# Designing a minibinder against Ribonuclease 3

A histidine with a tyrosine right beside it marks the binding site on Ribonuclease 3 from Lactobacillus acidophilus. Its ring can both pack and hydrogen-bond, and it belongs to a mostly helical surface that mixes aromatic and charged side chains. All structures and binding effects described here come from computation, not experiment.

Target sequence: MVSTKFLNKLKNEYNIEFNNEKLLEEAFTHSSYSNEHPDDGIRDYEKLEFLGDAVLELAVSNYLYRHYPKLNEGELTRLRSNIVRTEGFSEFAIECGFQKEIHLGNGEEKAGARNRKTLLEDVFEAFNGALFLDQGMPAVERFLHLTVYPLIAKGEFDDSRDYKTDLQELLQQNGPVNIEYSVISESQLPSHFVVELKINDQVQTQGEGHNKKAAEQQAAKAALQKFE

Starting binder, 70 residues: GDYEVFYNPESKDFWIEYGDSVEIYGYFPSEDSYIVYFRYDGRAYELKVDSSDVEEVVEAAVEKIEEVAQ

Predicted complex (target, then binder):
Amino acid sequence: MVSTKFLNKLKNEYNIEFNNEKLLEEAFTHSSYSNEHPDDGIRDYEKLEFLGDAVLELAVSNYLYRHYPKLNEGELTRLRSNIVRTEGFSEFAIECGFQKEIHLGNGEEKAGARNRKTLLEDVFEAFNGALFLDQGMPAVERFLHLTVYPLIAKGEFDDSRDYKTDLQELLQQNGPVNIEYSVISESQLPSHFVVELKINDQVQTQGEGHNKKAAEQQAAKAALQKFE
Amino acid sequence: GDYEVFYNPESKDFWIEYGDSVEIYGYFPSEDSYIVYFRYDGRAYELKVDSSDVEEVVEAAVEKIEEVAQ
């Protein structure tokens, strides 16, 4: 039983109206809740999660295949793994408002399960399993274009890119270009750096990181993402 | 208003930061068109633009935001 506020959020912010609201209710029901309410006939989300795991794996694979034609199989596999791991989907579950709608048994609630990243990932997967059953893959893909895919495009899941080298190669294709990284803020305990990137004496971007090189990579990434 | 365009050269996807509150995401489902998504004032919008020119798609997306902001 999800809130009316949540139904309105799905409709207005994600263009989703479930035809079978029992699927939606099931996607938000943890086994601890259904075990405490055996006479209600409410199923838990585990089978929807099983289906949703496969649905999301397929959708992300298809997206990467179509949009990253220069990546080889190993690179695609690594990128997909970064996208589908627990931290990624749990953050989307929070942003979409799923966390508050989960039905937990009393013991799991007291144990803090509502904030557990693996639970939030499970519910994100179950939701997409339910959406697939209710409206098919096109609806799942539209939802992912509003949530997951923009972050892939922004490079949020890229761990192996050398953005500084990529930027240098891009900018110097037609002759020499002055590229300068300058630290404009740094602190210790914890270590934190802010770096400013200039191209031909014009300030372009900033980047932050736990060391100078990480901050420089983030500044270069931001510059590559600008439409120049 | 003011906006900045960002582009992923590998994926050809782009996003636009329009003012402080609107982000537009664009991707191509085919060689000759883009789909553009954004949320404004708590509502989601989707626009298909039949162009392979990212600048034309960006112009269409910005025009749509300005239309719905009236």

That histidine is the target's H67, and binder residues S11, D13 and Y27 all touch it at the start. Across the binder's sheet, Y25 lies against target Y149 and P150, E23 pairs with target K154, and A44 makes a backbone hydrogen bond to target N12. Each variant applies one or more swaps to the template, the best binder so far, and is compared with it.

Variant 1. S11→K + D13→V + Y25→F + I65→L improves predicted binding and becomes the template. In a shifted pose, loop residue K11 keeps serine's packing against target H67 and Y68, adds hydrogen bonds to both, and forms a salt bridge with target D158. On strands 2 and 3, V13 and F25 give up hydrogen bonds to target Y63; V13 rests against target H67 and A153, and F25 against P150 and K154. L65, in the helix, makes no lasting contact. Nonpolar packing may suit this patch, but no single swap can take the credit.

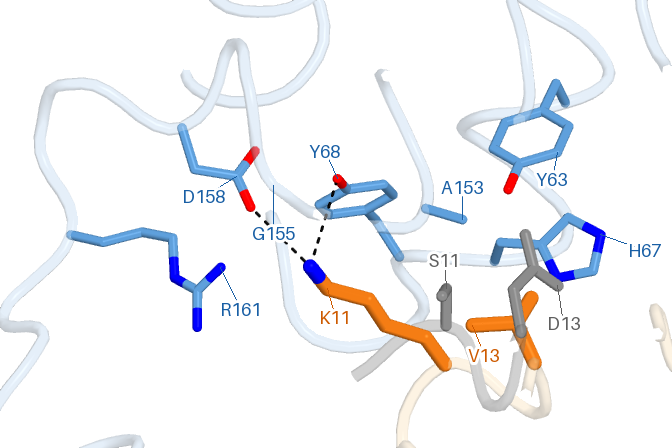
S11→K and D13→V near target H67, Y68, A153 and D158, with old side chains gray, new ones orange and target residues blue. Here and below, any dashes link polar atoms that lie close in one sampled model; only those that persist from model to model count as bonds in the text.

Variant 2. With N8→Y + E23→D + F25→M + G42→S, predicted binding is greatly reduced. The binder cannot be placed reliably, so only the old contacts offer clues. On strand 3, the template's E23 pairs with target K154 while F25 covers P150 and K154. A shorter acid and a flexible methionine might loosen that arrangement, though the added bulk at binder positions 8 and 42 could also matter.

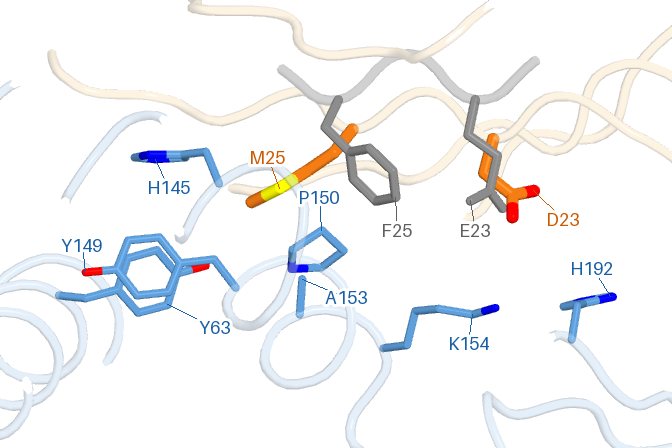
F25→M and E23→D with target Y149, P150, A153 and K154.

Variant 3. F6→M + Y7→N + V13→L + Y27→L also sharply reduces predicted binding, leaving no trustworthy pose. The template's Y27, on strand 3, nestles among target Y63, H67, H145 and Y149, and leucine lacks the flat face that such rings often favor. L13 may also crowd the space beside target H67. F6 and Y7 have no stable target partners, but could support the binder's fold from strand 1.

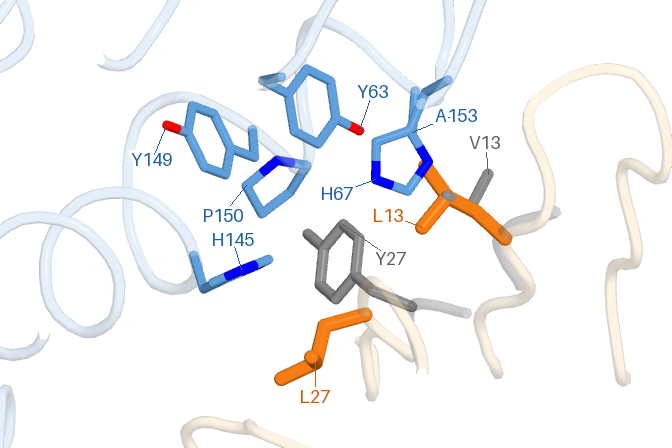
Y27→L and V13→L among target Y63, H67, H145 and Y149.

Variant 4. The single swap F28→Q improves predicted binding and is carried forward. This strand 3 position only grazes target H67, whether aromatic or polar. Elsewhere, binder F25 gains packing with target A153, and binder K11 loses its hydrogen bond to Y68. These small changes do not clearly explain the gain.

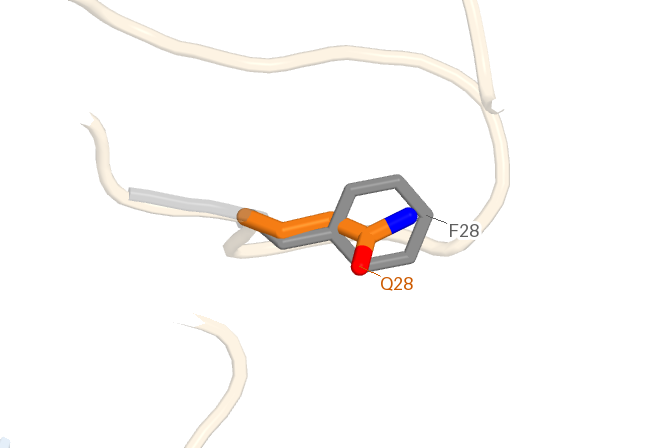
F28→Q, with no target residue close enough to draw.

Variant 5. For I35→Q + D50→N + V54→I + A69→M, predicted binding is much reduced. None of these positions, in strands 4 and 5 and the helix, holds onto the target before or after. Yet the pose moves, separating binder V13 from target H67, F25 from K154, and Y27 from Y63. The effect is presumably indirect, perhaps through the binder's internal packing.

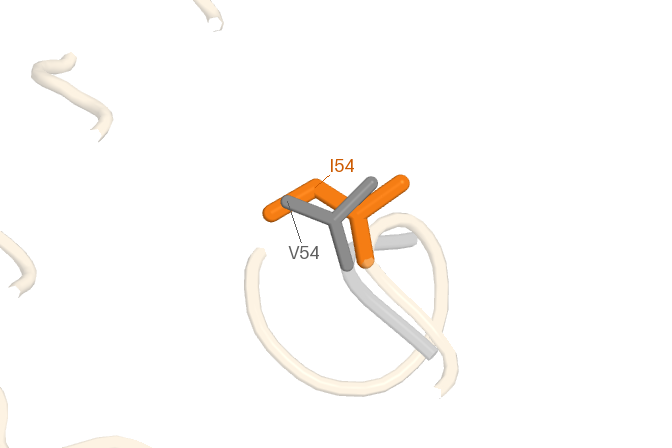
V54→I, with no target residue within drawing range.

Variant 6. E10→D + K11→I + Y27→L + P29→Q brings a large reduction in predicted binding. I11 still lies against target H67 and Y68 but has no charge to offer D158. L27 keeps target H67 and H145 while losing Y63 and Y149. Either loss could matter in this shifted pose, and D10's salt bridge to target K70 does not compensate. Position 29 stays at the fringe of target R66.

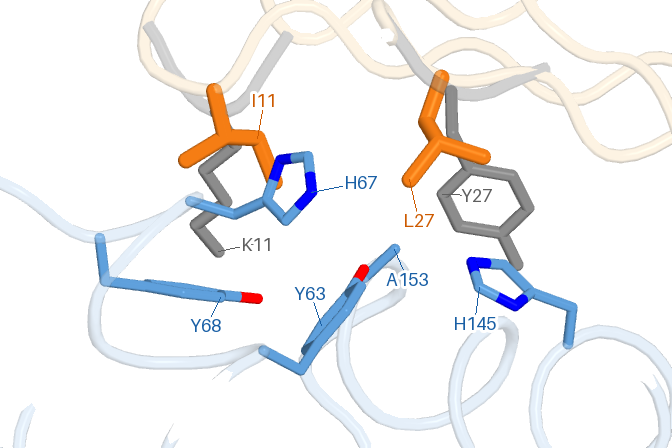
Y27→L and K11→I near target Y63, H67, Y68 and H145, with the old binder laid onto the new pose.

Variant 7. K12→T + W15→D + E17→Y + G42→R strongly reduces predicted binding, and no dependable complex emerges. Of the replaced residues, only W15 on strand 2 has a substantial contact, leaning on target K154. Aspartate could complement that lysine's charge but cannot cover its hydrocarbon stem as tryptophan can. That is one possible cause among several swaps.

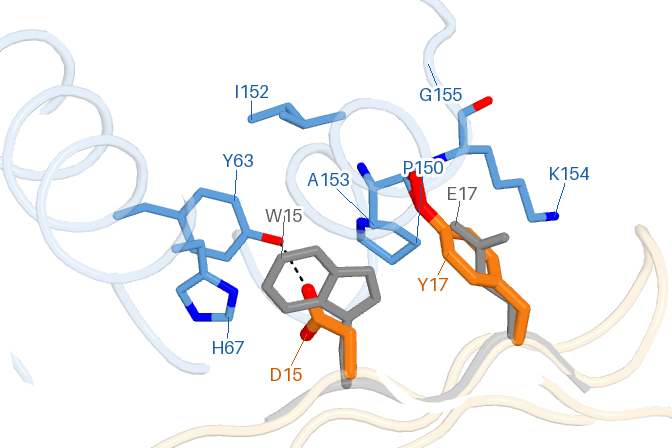
W15→D and E17→Y near target P150, A153 and K154, with the old binder overlaid on the new pose.

Variant 8. E59→R leaves predicted binding essentially unchanged, so the template stays. Neither side chain engages the target from this helix position, which probably explains why a full charge reversal is tolerated.

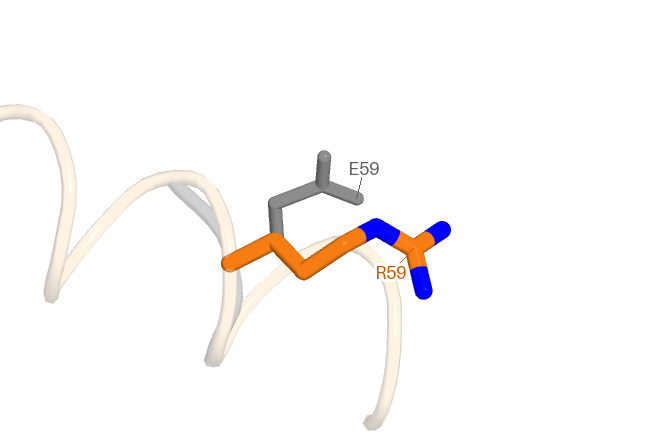
E59→R, with no target residue near enough to show.

Variant 9. After K11→F + E17→L + F25→M + Y27→L, predicted binding is severely reduced. The pose is too uncertain to read. The swaps remove the charge that meets target D158, the ring that covers target P150, A153 and K154, and the ring within the target's aromatic cluster. Any of these could contribute, whereas binder E17 has no regular contact to lose.

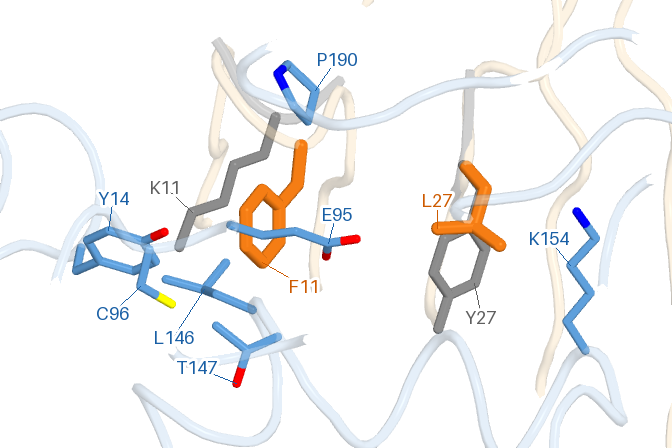
K11→F and Y27→L, with the old binder laid onto the new pose and target Y14, E95, L146 and K154 drawn.

Variant 10. K11→T + E17→L + A44→Y + E46→D reduces predicted binding by a wide margin, with no credible placement. In the template, A44 on strand 5 hydrogen-bonds through its backbone to target N12 and N15 and fits against E13 and L146. Tyrosine may be too large for so close an approach. However, T11 also removes the charge facing target D158, so the cause remains open.

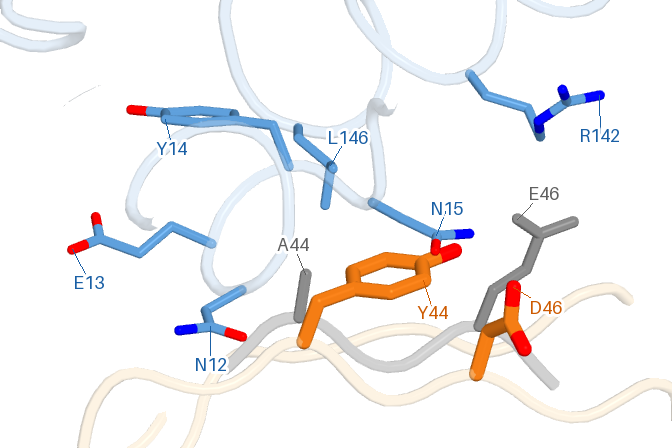
A44→Y and E46→D beside target N12, N15, R142 and L146.

Variant 11. W15→E + Y27→D + G42→S + R43→D leaves predicted binding greatly reduced. The binder resettles, with E15 trading packing for a salt bridge to target K154. D27 hydrogen-bonds to target H145 but no longer reaches Y63 or Y149. S42 picks up target E13, while position 43 still only brushes N12. The new polar links appear to be poor compensation for the lost aromatic surface.

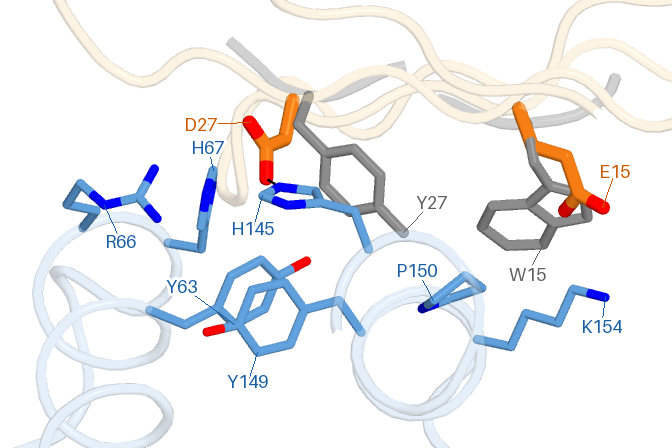
Y27→D and W15→E with target Y63, H145, Y149 and K154.

Variant 12. K11→S alone sharply reduces predicted binding. Serine preserves the backbone hydrogen bond to target H67 and the packing with H67 and Y68, but the salt bridge to D158 disappears. Binder V13 also slips off target H67. Because this swap is isolated, it is good evidence that lysine matters here, probably through its reach and charge.

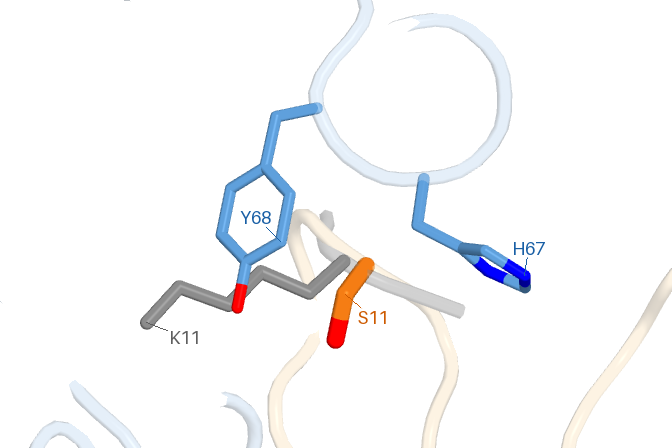
K11→S beside target H67 and Y68, with the old binder superposed on the new pose.

Variant 13. With K12→Q + D20→V + E23→W + Y27→L, the reduction in predicted binding is large, and the binder finds no convincing position. W23 cannot reproduce glutamate's salt bridge to target K154, and L27 again takes away the ring facing the target's aromatic cluster. Binder K12 and D20 have little or no contact, making them less obvious suspects.

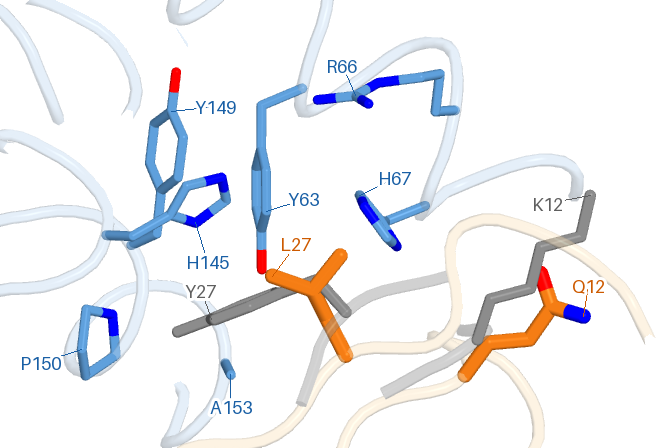
Y27→L and K12→Q near target Y63, R66, H67 and H145.

Variant 14. E10→L + E23→D + P29→E + D41→G leaves predicted binding about the same and is not kept. Loop residue L10 adds target P69 to its contact with K70, E29 forms a salt bridge with target R66, and G41 stays clear. Extra peripheral contacts evidently need not bring a net gain. D23 still pairs with target K154, suggesting that the shorter acid is not the main problem in variant 2.

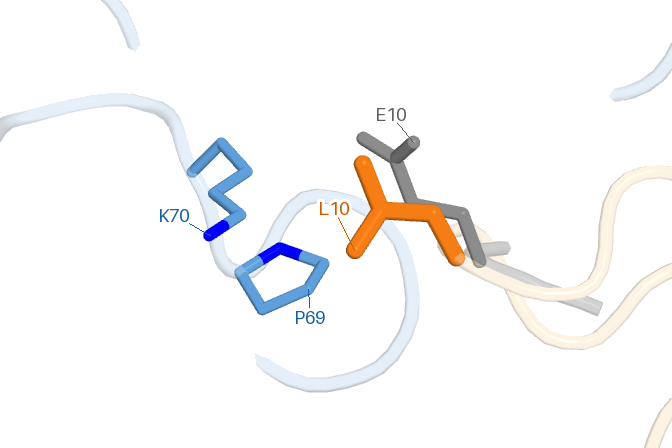
E10→L next to target P69 and K70.

Variant 15. P29→A + D50→N + E59→R + A69→M slightly improves predicted binding and becomes the template. None of the new side chains touches the target consistently, and A29 loses proline's faint contact with target R66, so contacts do not account for the gain. Since D50→N and A69→M are tolerated here, suspicion in variant 5 falls on I35→Q or V54→I.

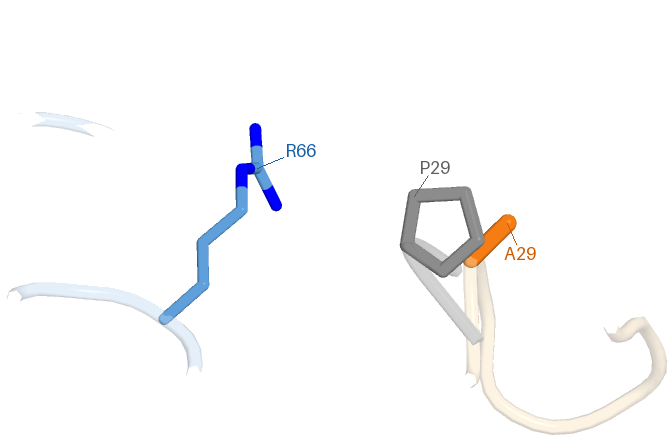
P29→A near target R66.

Variant 16. Y27→H, on its own, greatly reduces predicted binding. H27 stays against target H67 and H145 and adds a hydrogen bond to H145, but loses Y63 and Y149, just as leucine and aspartate do in variants 6 and 11. Being aromatic is apparently not enough: the side chain seems to need tyrosine's size to span the cluster.

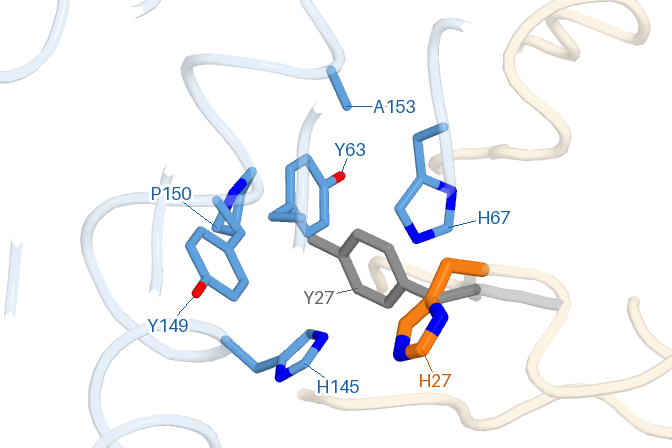
Y27→H among target Y63, H67, H145 and Y149.

Variant 17. For K11→S + F25→Y + I35→M + E63→R, predicted binding is heavily reduced. S11 loses the salt bridge to target D158, which variant 12 suggests could be sufficient. Y25 regains its hydrogen bond to target Y63, while binder Y27 loses Y63 and Y149, so the added hydroxyl may disturb its neighbor. M35 and R63 remain off the interface.

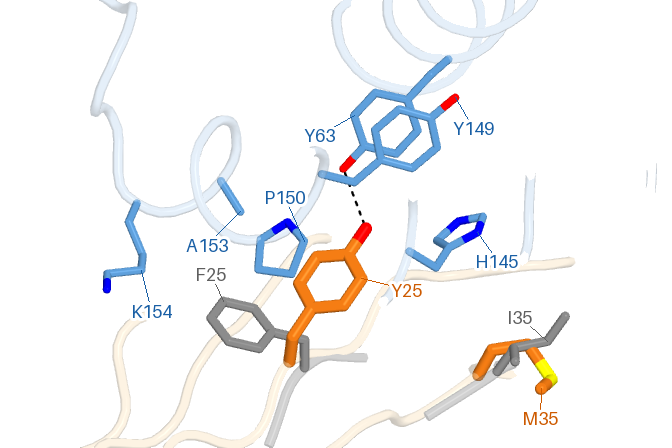
F25→Y and I35→M with target Y63, H145, Y149 and P150.

The best design overall is variant 15, whose predicted binding is greatly improved over the start and whose interface is modelled with confidence. It carries S11→K + D13→V + Y25→F + F28→Q + P29→A + D50→N + E59→R + I65→L + A69→M.

Final binder: GDYEVFYNPEKKVFWIEYGDSVEIFGYQASEDSYIVYFRYDGRAYELKVNSSDVEEVVRAAVEKLEEVMQ

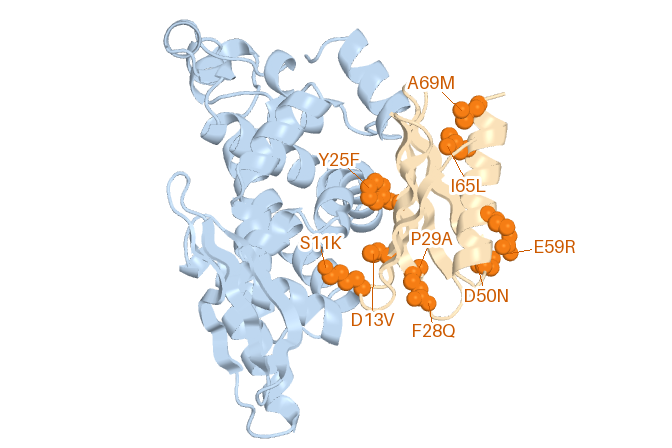
The whole final complex, with the target pale blue, the binder pale orange and side chains that differ from the start as orange spheres.

The predictions most clearly favor a tyrosine at binder position 27, spanning target Y63, H67, H145 and Y149, and a lysine at position 11, reaching target D158. Single swaps support both. Evidence from combined swaps, which is less direct, favors a compact nonpolar residue at 13 against target H67 and A153, phenylalanine at 25 over target P150, A153 and K154, and tryptophan at 15 with an acid at 23 around target K154.

At the other end of the modelled interface, binder Y37 meets target H145 and L146, and binder R39 pairs with target E13 and E95, although neither is varied here. A small residue at 44 probably lets the binder's backbone approach target N12 and N15.

The predictions argue against shrinking position 27, removing the charge at 11, or trading broad aromatic packing for a new polar link. Away from the interface, they tolerate a charge reversal at 59 and favor glutamine over phenylalanine at 28, but suggest caution at 35 and 54, where swaps may disturb the pose without touching the target.